# Nanobody variants against a Sphingobacteriales response regulator

Target, a response regulator transcription factor from Sphingobacteriales (possibly a single domain): MVKRILIIEDDPGILELLYFIFETEGYKVDGFLKGKSAADITLLKPDLIILDIRIEGFAQTGDQICADLKAIIPPYNTPVLLLSAEKNLSQLAAACFSDSFLAKPFDLNTLLKRVSELAA

Starting nanobody, numbered sequentially along the chain: EVQLVESGGGVVQPGGSLRLSCAASGSISSRHVMAWYRQAPGKQRELVALISSSGDALSADSVKGRFTISRVNAKDTVYLQMNSLRPEDTALYYCYMRDFLRRSTPHYWGQGTLVTVSS

In silico complex, binder last:
Amino acid sequence: MVKRILIIEDDPGILELLYFIFETEGYKVDGFLKGKSAADITLLKPDLIILDIRIEGFAQTGDQICADLKAIIPPYNTPVLLLSAEKNLSQLAAACFSDSFLAKPFDLNTLLKRVSELAA
Amino acid sequence: EVQLVESGGGVVQPGGSLRLSCAASGSISSRHVMAWYRQAPGKQRELVALISSSGDALSADSVKGRFTISRVNAKDTVYLQMNSLRPEDTALYYCYMRDFLRRSTPHYWGQGTLVTVSS
Repeated sequence: MVKRILIIEDDPGILELLYFIFETEGYKVDGFLKGKSAADITLLKPDLIILDIRIEGFAQTGDQICADLKAIIPPYNTPVLLLSAEKNLSQLAAACFSDSFLAKPFDLNTLLKRVSELAA
Repeated sequence: EVQLVESGGGVVQPGGSLRLSCAASGSISSRHVMAWYRQAPGKQRELVALISSSGDALSADSVKGRFTISRVNAKDTVYLQMNSLRPEDTALYYCYMRDFLRRSTPHYWGQGTLVTVSS
């Protein structure tokens, strides 16, 4: 069964790289340049969610979207990885209960390992 | 159709530098990834570096800090600057492109350029 990764990343160059990386590894990617609410994300039924924290033109940051996903009742179990250049990324990840985080610029092997463990 | 032509390979001493070029021609989409791969004798082809159409770049761990991929936006040309070369960098280096604007995303490969690092 092909695992699906949903990505919200407003930098089109980074999104192009992420598509290449994950599709080469056999994932199906649903990538978006614009933000999506937690409700909209759940309708797409991803196996893993990757969020940038700053999302140009959207009312919520990625950590706020993550917090909303983690507050869903009954519990929504799809893992969330924050991928961001924010200096306080670890604190934001802890506050929103993300399953993992990775700083930009990221290491290719670290990204792939983190994603494979989360999507398992 | 897209055609990729590599150049810049050659023989160099350990610690030396080379700059590889890949010129892309044909029907190049506005959204694509270009990459360098290499294959050493008896080994599997491995990713070396990739670059987006807008210039965002990433290098593999094995070459991080030594190799830099770059592009000139107006020329559809990517470069691989290889510094501090080691004997283990000896390989056939391939240019690669993936077009993301088509439903069936085509893959394009160059013929390769040989890099030999020998004492």

All structures and binding outcomes here were computed, and none was measured.

Variant 1. H32R changed a CDR1 residue that grazed target E16, and L58V a CDR2 residue that packed on target F106. Together they loosened the predicted hold on the target relative to the parent sequence, here the starting nanobody. No reliable pose emerged, and neither substitution could be blamed individually.

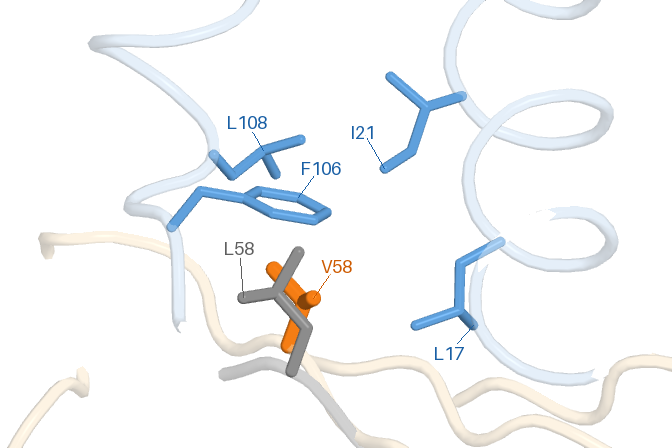
L58V beside target L17, I21, F106 and L108, with the old side chain gray, the new one orange and target residues blue. Throughout, dashed lines are the polar contacts of just the one model drawn; the discussion ignores those that don't recur across predictions.

Variant 2. S52D replaced a CDR2 serine nestled against target G13, E16 and L17. The variant was predicted to bind much more weakly than the parent sequence. Its placement was uncertain, but a larger, negative side chain beside E16 would plausibly bring both crowding and repulsion.

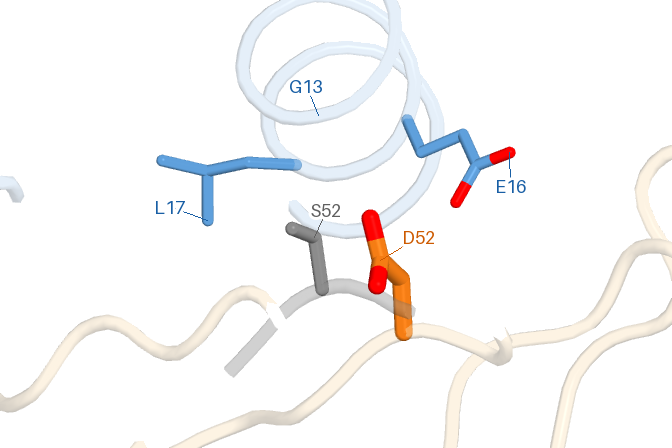
S52D with target G13, E16 and L17.

Variant 3. L50Y and S52T altered two CDR2 residues: L50 lay on target L17 and F20, and S52 on G13, E16 and L17. After these substitutions, predicted affinity was far lower. The complex could not be modelled with confidence. Both added bulk at close contacts, so either may have fitted poorly.

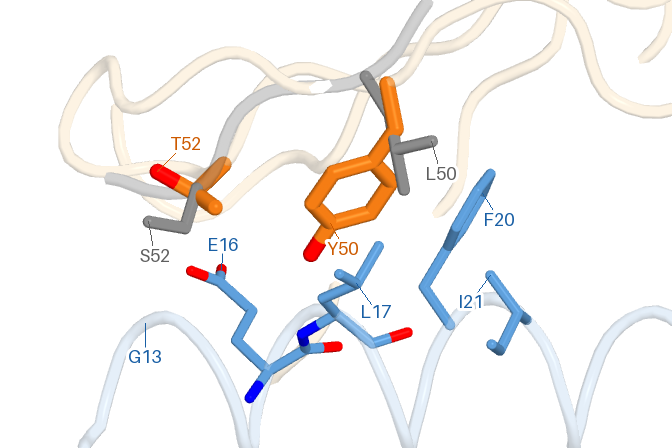
L50Y and S52T with target G13, E16, L17, F20 and I21.

Variant 4. D56E lengthened a CDR2 residue that touched target G13 and I14, near the like-charged D11. R98K changed the CDR3 arginine that formed a salt bridge with target E23. The pair made the nanobody bind worse in the prediction. Both charges were preserved, which pointed to side-chain shape or reach, although no dependable pose was available to check this.

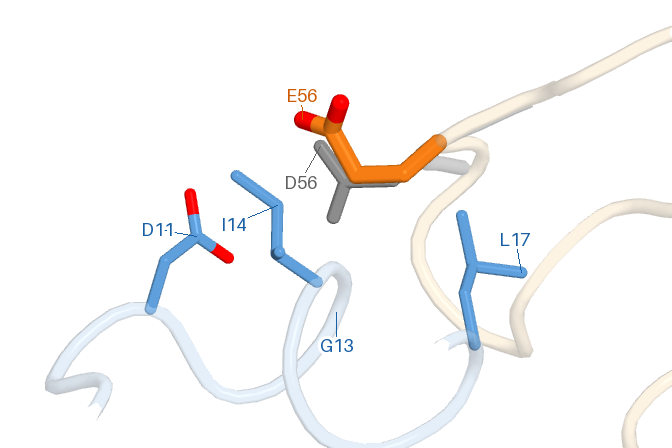
D56E with target D11, G13, I14 and L17.

Variant 5. S53G and A57M fell in CDR2, where S53 hydrogen-bonded to target E16 through both backbone and side chain, and A57 brushed target L17. The modelled grip loosened sharply, leaving no clear pose. Losing the serine hydroxyl may have weakened the anchor on E16, but the bulkier methionine could also have interfered.

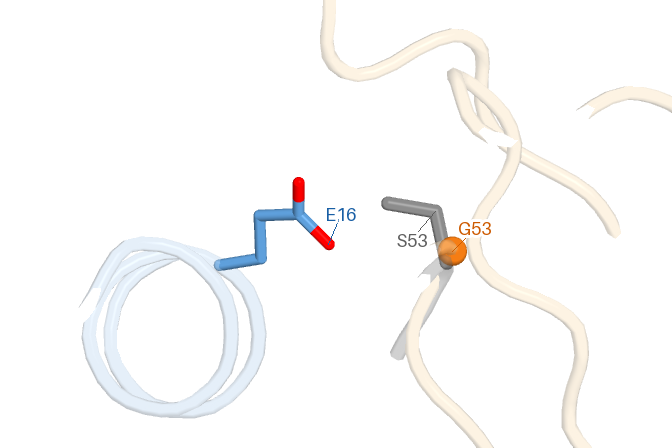
S53G with target E16.

Variant 6. S54Y replaced a CDR2 serine that barely reached target G13, and R98F removed the arginine paired with target E23. With both introduced, predicted affinity rose greatly, and this variant became the parent sequence. Y54 packed on target P12, G13 and E16, F98 lay against target F20, and binder L50 gained target I21. The added nonpolar packing probably outweighed the lost salt bridge, though the share of each ring was unknown.

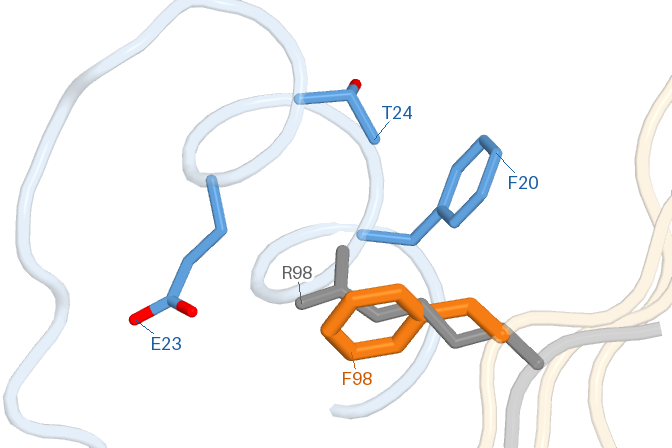
R98F with target F20, E23 and T24.

Variant 7. D56E was tested alone, at an aspartate that now touched target G13, I14 and L17 and remained near D11. It left the predicted hold about as it was, and the parent sequence was retained. E56 kept the same contacts and the same nearby like charge. This tolerance hinted that R98K had caused the loss in variant 4, although the background differed.

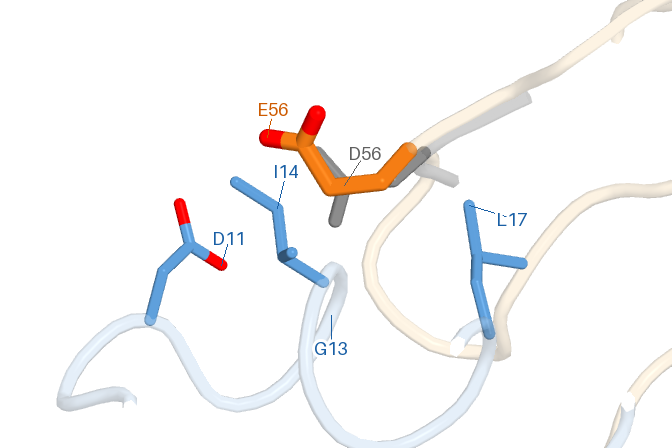
D56E with target D11, G13, I14 and L17.

Variant 8. S52G removed the side chain that sat against target G13, E16 and L17, while Y96V shrank a CDR3 residue on target F20. Predicted binding was much weaker than for the parent sequence. G52 only skimmed E16 and L17, V96 still met F20, and binder D56 lost target I14. New contacts from binder A35 and H107 to F20, and from R103 to target Y19, apparently did not compensate. Either smaller side chain may have left the interface underpacked.

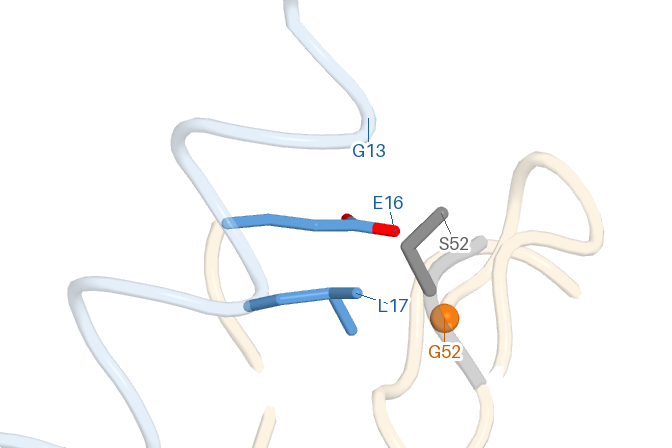
S52G with target G13, E16 and L17.

Variant 9. L58I exchanged the leucine on target L17 and F106 for its isomer. Afterwards the computed affinity was about the same, and the substitution was not kept. I58 reached both residues, suggesting that a similarly sized aliphatic side chain served this hydrophobic patch equally well.

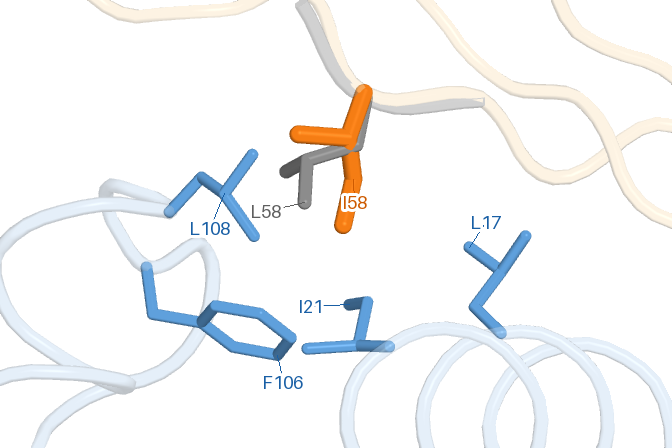
L58I with target L17, I21, F106 and L108.

Variant 10. D56Y put an aromatic ring in place of the aspartate that lay on target G13, I14 and L17, close to D11. It made the nanobody bind far worse in the model. Y56 kept all three packing partners, the like-charge pairing disappeared, and binder V33 gained target L17. The contacts therefore did not explain the loss.

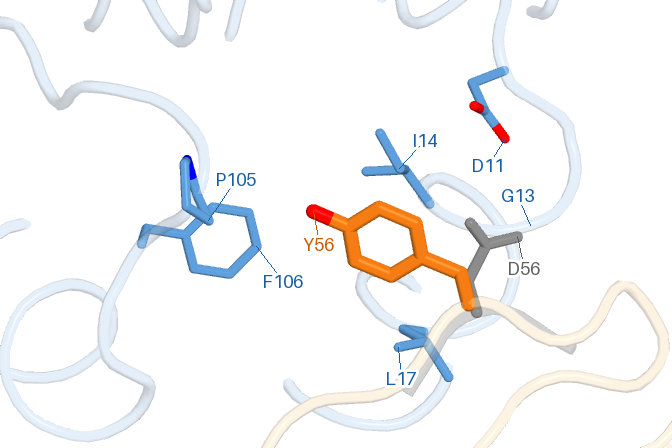
D56Y with target D11, G13, I14, L17, P105 and F106.

Variant 11. A35Y enlarged a CDR1 alanine that made only glancing contact with target F20. The predicted grip loosened greatly, and no trustworthy pose was found. Binder L50, Y96 and F98 already surrounded F20 in the parent sequence, so there was probably no room for another ring.

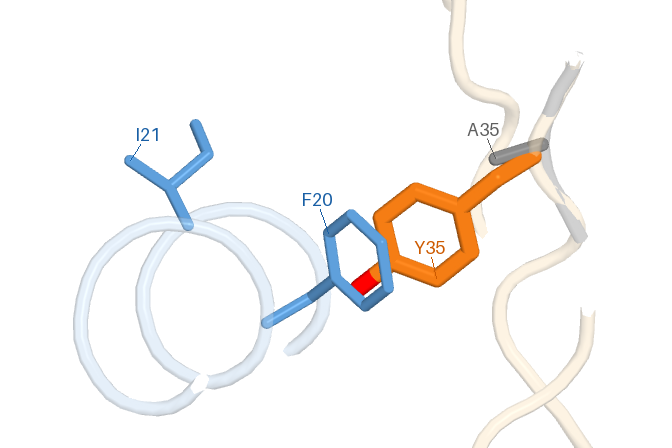
A35Y laid onto the parent pose, with target F20 and I21.

Variant 12. Y54P replaced the tyrosine covering target P12, G13 and E16, and L58R the leucine on target L17 and F106. With these introduced, predicted affinity fell steeply, and the binding mode was unresolved. Proline would remove the ring and constrain CDR2, while arginine would put a charge on a nonpolar patch. Either could have been responsible.

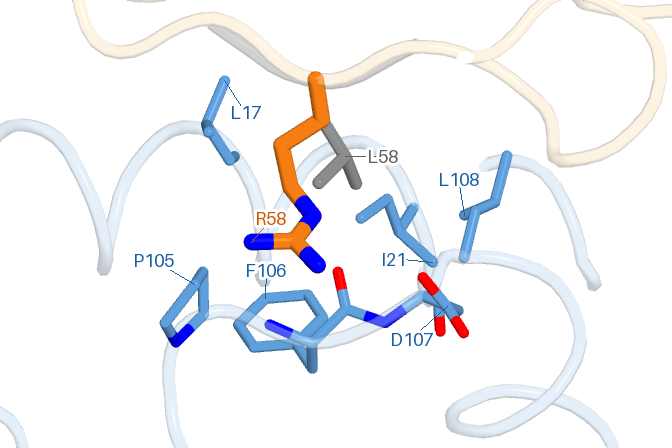
L58R laid onto the parent pose, with target L17, I21, P105, F106, D107 and L108.

Variant 13. L50I and L58K changed two leucines, the first packed on target L17, F20 and I21, the second on L17 and F106. They left the modelled hold far looser. I50 no longer reached I21. K58 lost L17, packed on target F106 and L108, and hydrogen-bonded to the F106 backbone. That bond seemingly could not offset poorer hydrophobic packing at one or both positions.

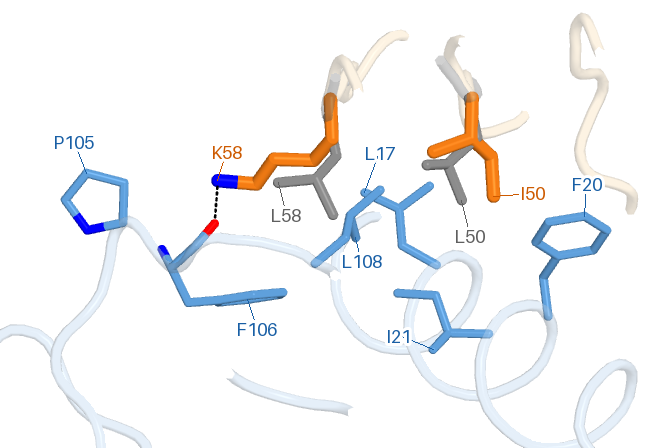
L58K and L50I with target L17, F20, I21, P105, F106 and L108.

Variant 14. A57S changed the alanine that brushed target L17, and H107G removed a binder CDR3 histidine with no stable target contact. The variant was predicted to bind more tightly and became the parent sequence. S57 still only brushed L17 and G107 had no steady partner, although binder A35 now packed on target F20. An indirect effect on loop shape was possible, but it could not be assigned to either substitution.

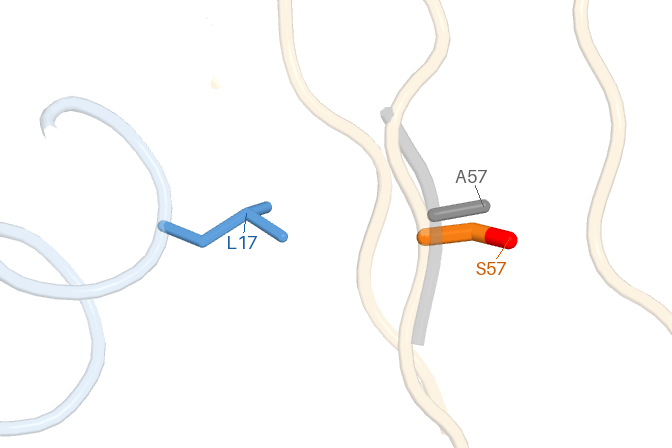
A57S with target L17.

Variant 15. L58Y placed a tyrosine where leucine lay on target L17 and F106. After this substitution, predicted affinity was much lower. Y58 touched target L108 instead. Binder D56 lost target L17, framework D61 lost target N109, and the salt bridge from framework K64 to target D107 broke. The ring apparently could not occupy the leucine's site and disturbed its neighbours.

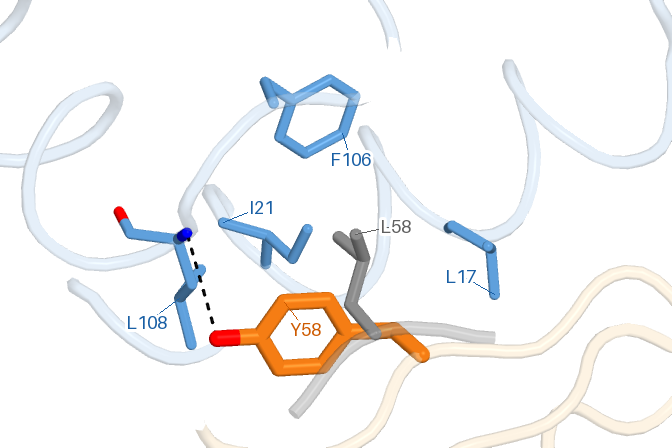
L58Y with target L17, I21, F106 and L108.

Variant 16. H32N replaced the CDR1 histidine that grazed target E16. It made the nanobody bind better in the prediction and was carried into the parent sequence. N32 remained marginal to the interface, while binder F98 gained packing on target Y19. The benefit was probably indirect, perhaps from a small adjustment of the neighbouring loops.

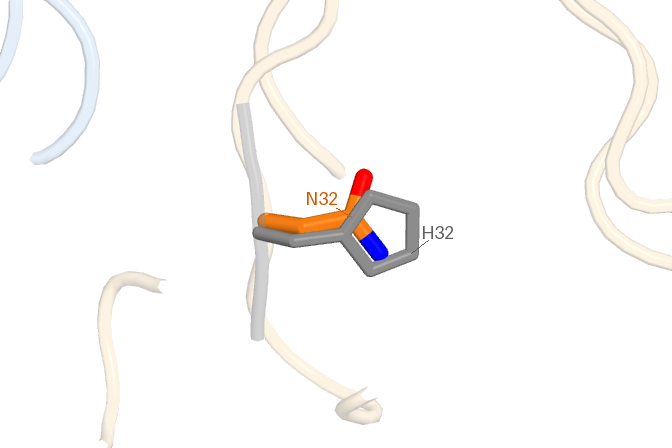
H32N, with no target residue near enough to be drawn.

Variant 17. L58W substituted tryptophan for the leucine on target L17 and F106. The modelled grip loosened, and the parent sequence stood. Like tyrosine, W58 traded both partners for target L108. Binder V33 gained target L17, but L47 lost L108, D56 lost I14, and the K64 salt bridge to target D107 disappeared. Again, an aromatic ring seemed to suit this site less well than leucine.

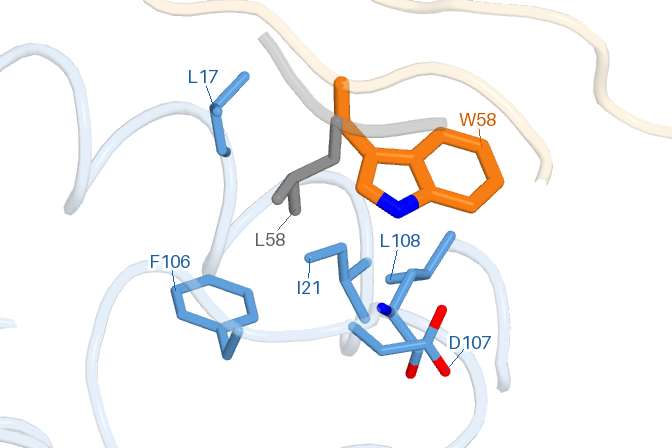
L58W with target L17, I21, F106, D107 and L108.

The best design was variant 16, which carried H32N, S54Y, A57S, R98F and H107G. It had a confidently modelled interface and was predicted to bind far better than the starting nanobody.

Final sequence: EVQLVESGGGVVQPGGSLRLSCAASGSISSRNVMAWYRQAPGKQRELVALISSYGDSLSADSVKGRFTISRVNAKDTVYLQMNSLRPEDTALYYCYMFDFLRRSTPGYWGQGTLVTVSS

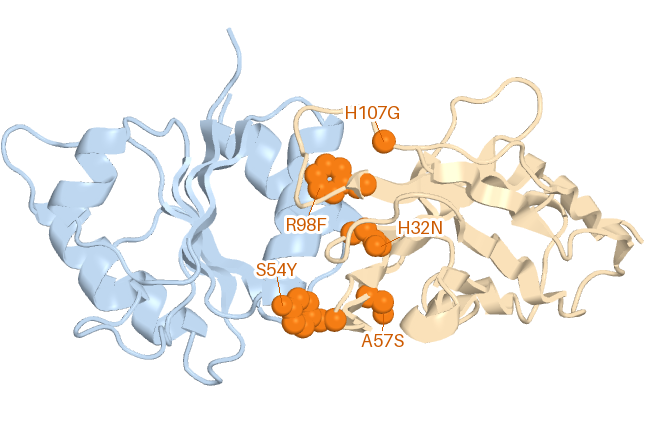
The final complex, with the target pale blue, the binder pale orange and side chains differing from the start as orange spheres.

The predictions favored close, largely nonpolar coverage of the target helix running from P12 to T24. Target F20 was the hub, surrounded by binder V33, A35, Y37, L47, L50, Y96 and F98, while F98, F100 and R103 covered target Y19. Aromatic residues at binder positions 54 and 98 were favored as a pair, even without the salt bridge to target E23. Target E16 supplied the polar anchor, through a salt bridge with binder R31 and hydrogen bonds with S53, and binder K64 paired with target D107 at the edge.

Elsewhere the predictions favored compact side chains: alanine at binder position 35, serine at 52, leucine at 50, and leucine or isoleucine at 58 to bridge target L17 and F106. Position 56 accepted either acidic residue despite nearby target D11. Asparagine at 32, and serine at 57 together with glycine at 107, helped with little direct contact. The substitutions to avoid were tyrosine at 35 or 56, aspartate at 52, and tyrosine or tryptophan at 58. Positive charge at 58 and replacements of L50 or S53 were also disfavored, though they were only tested alongside other changes.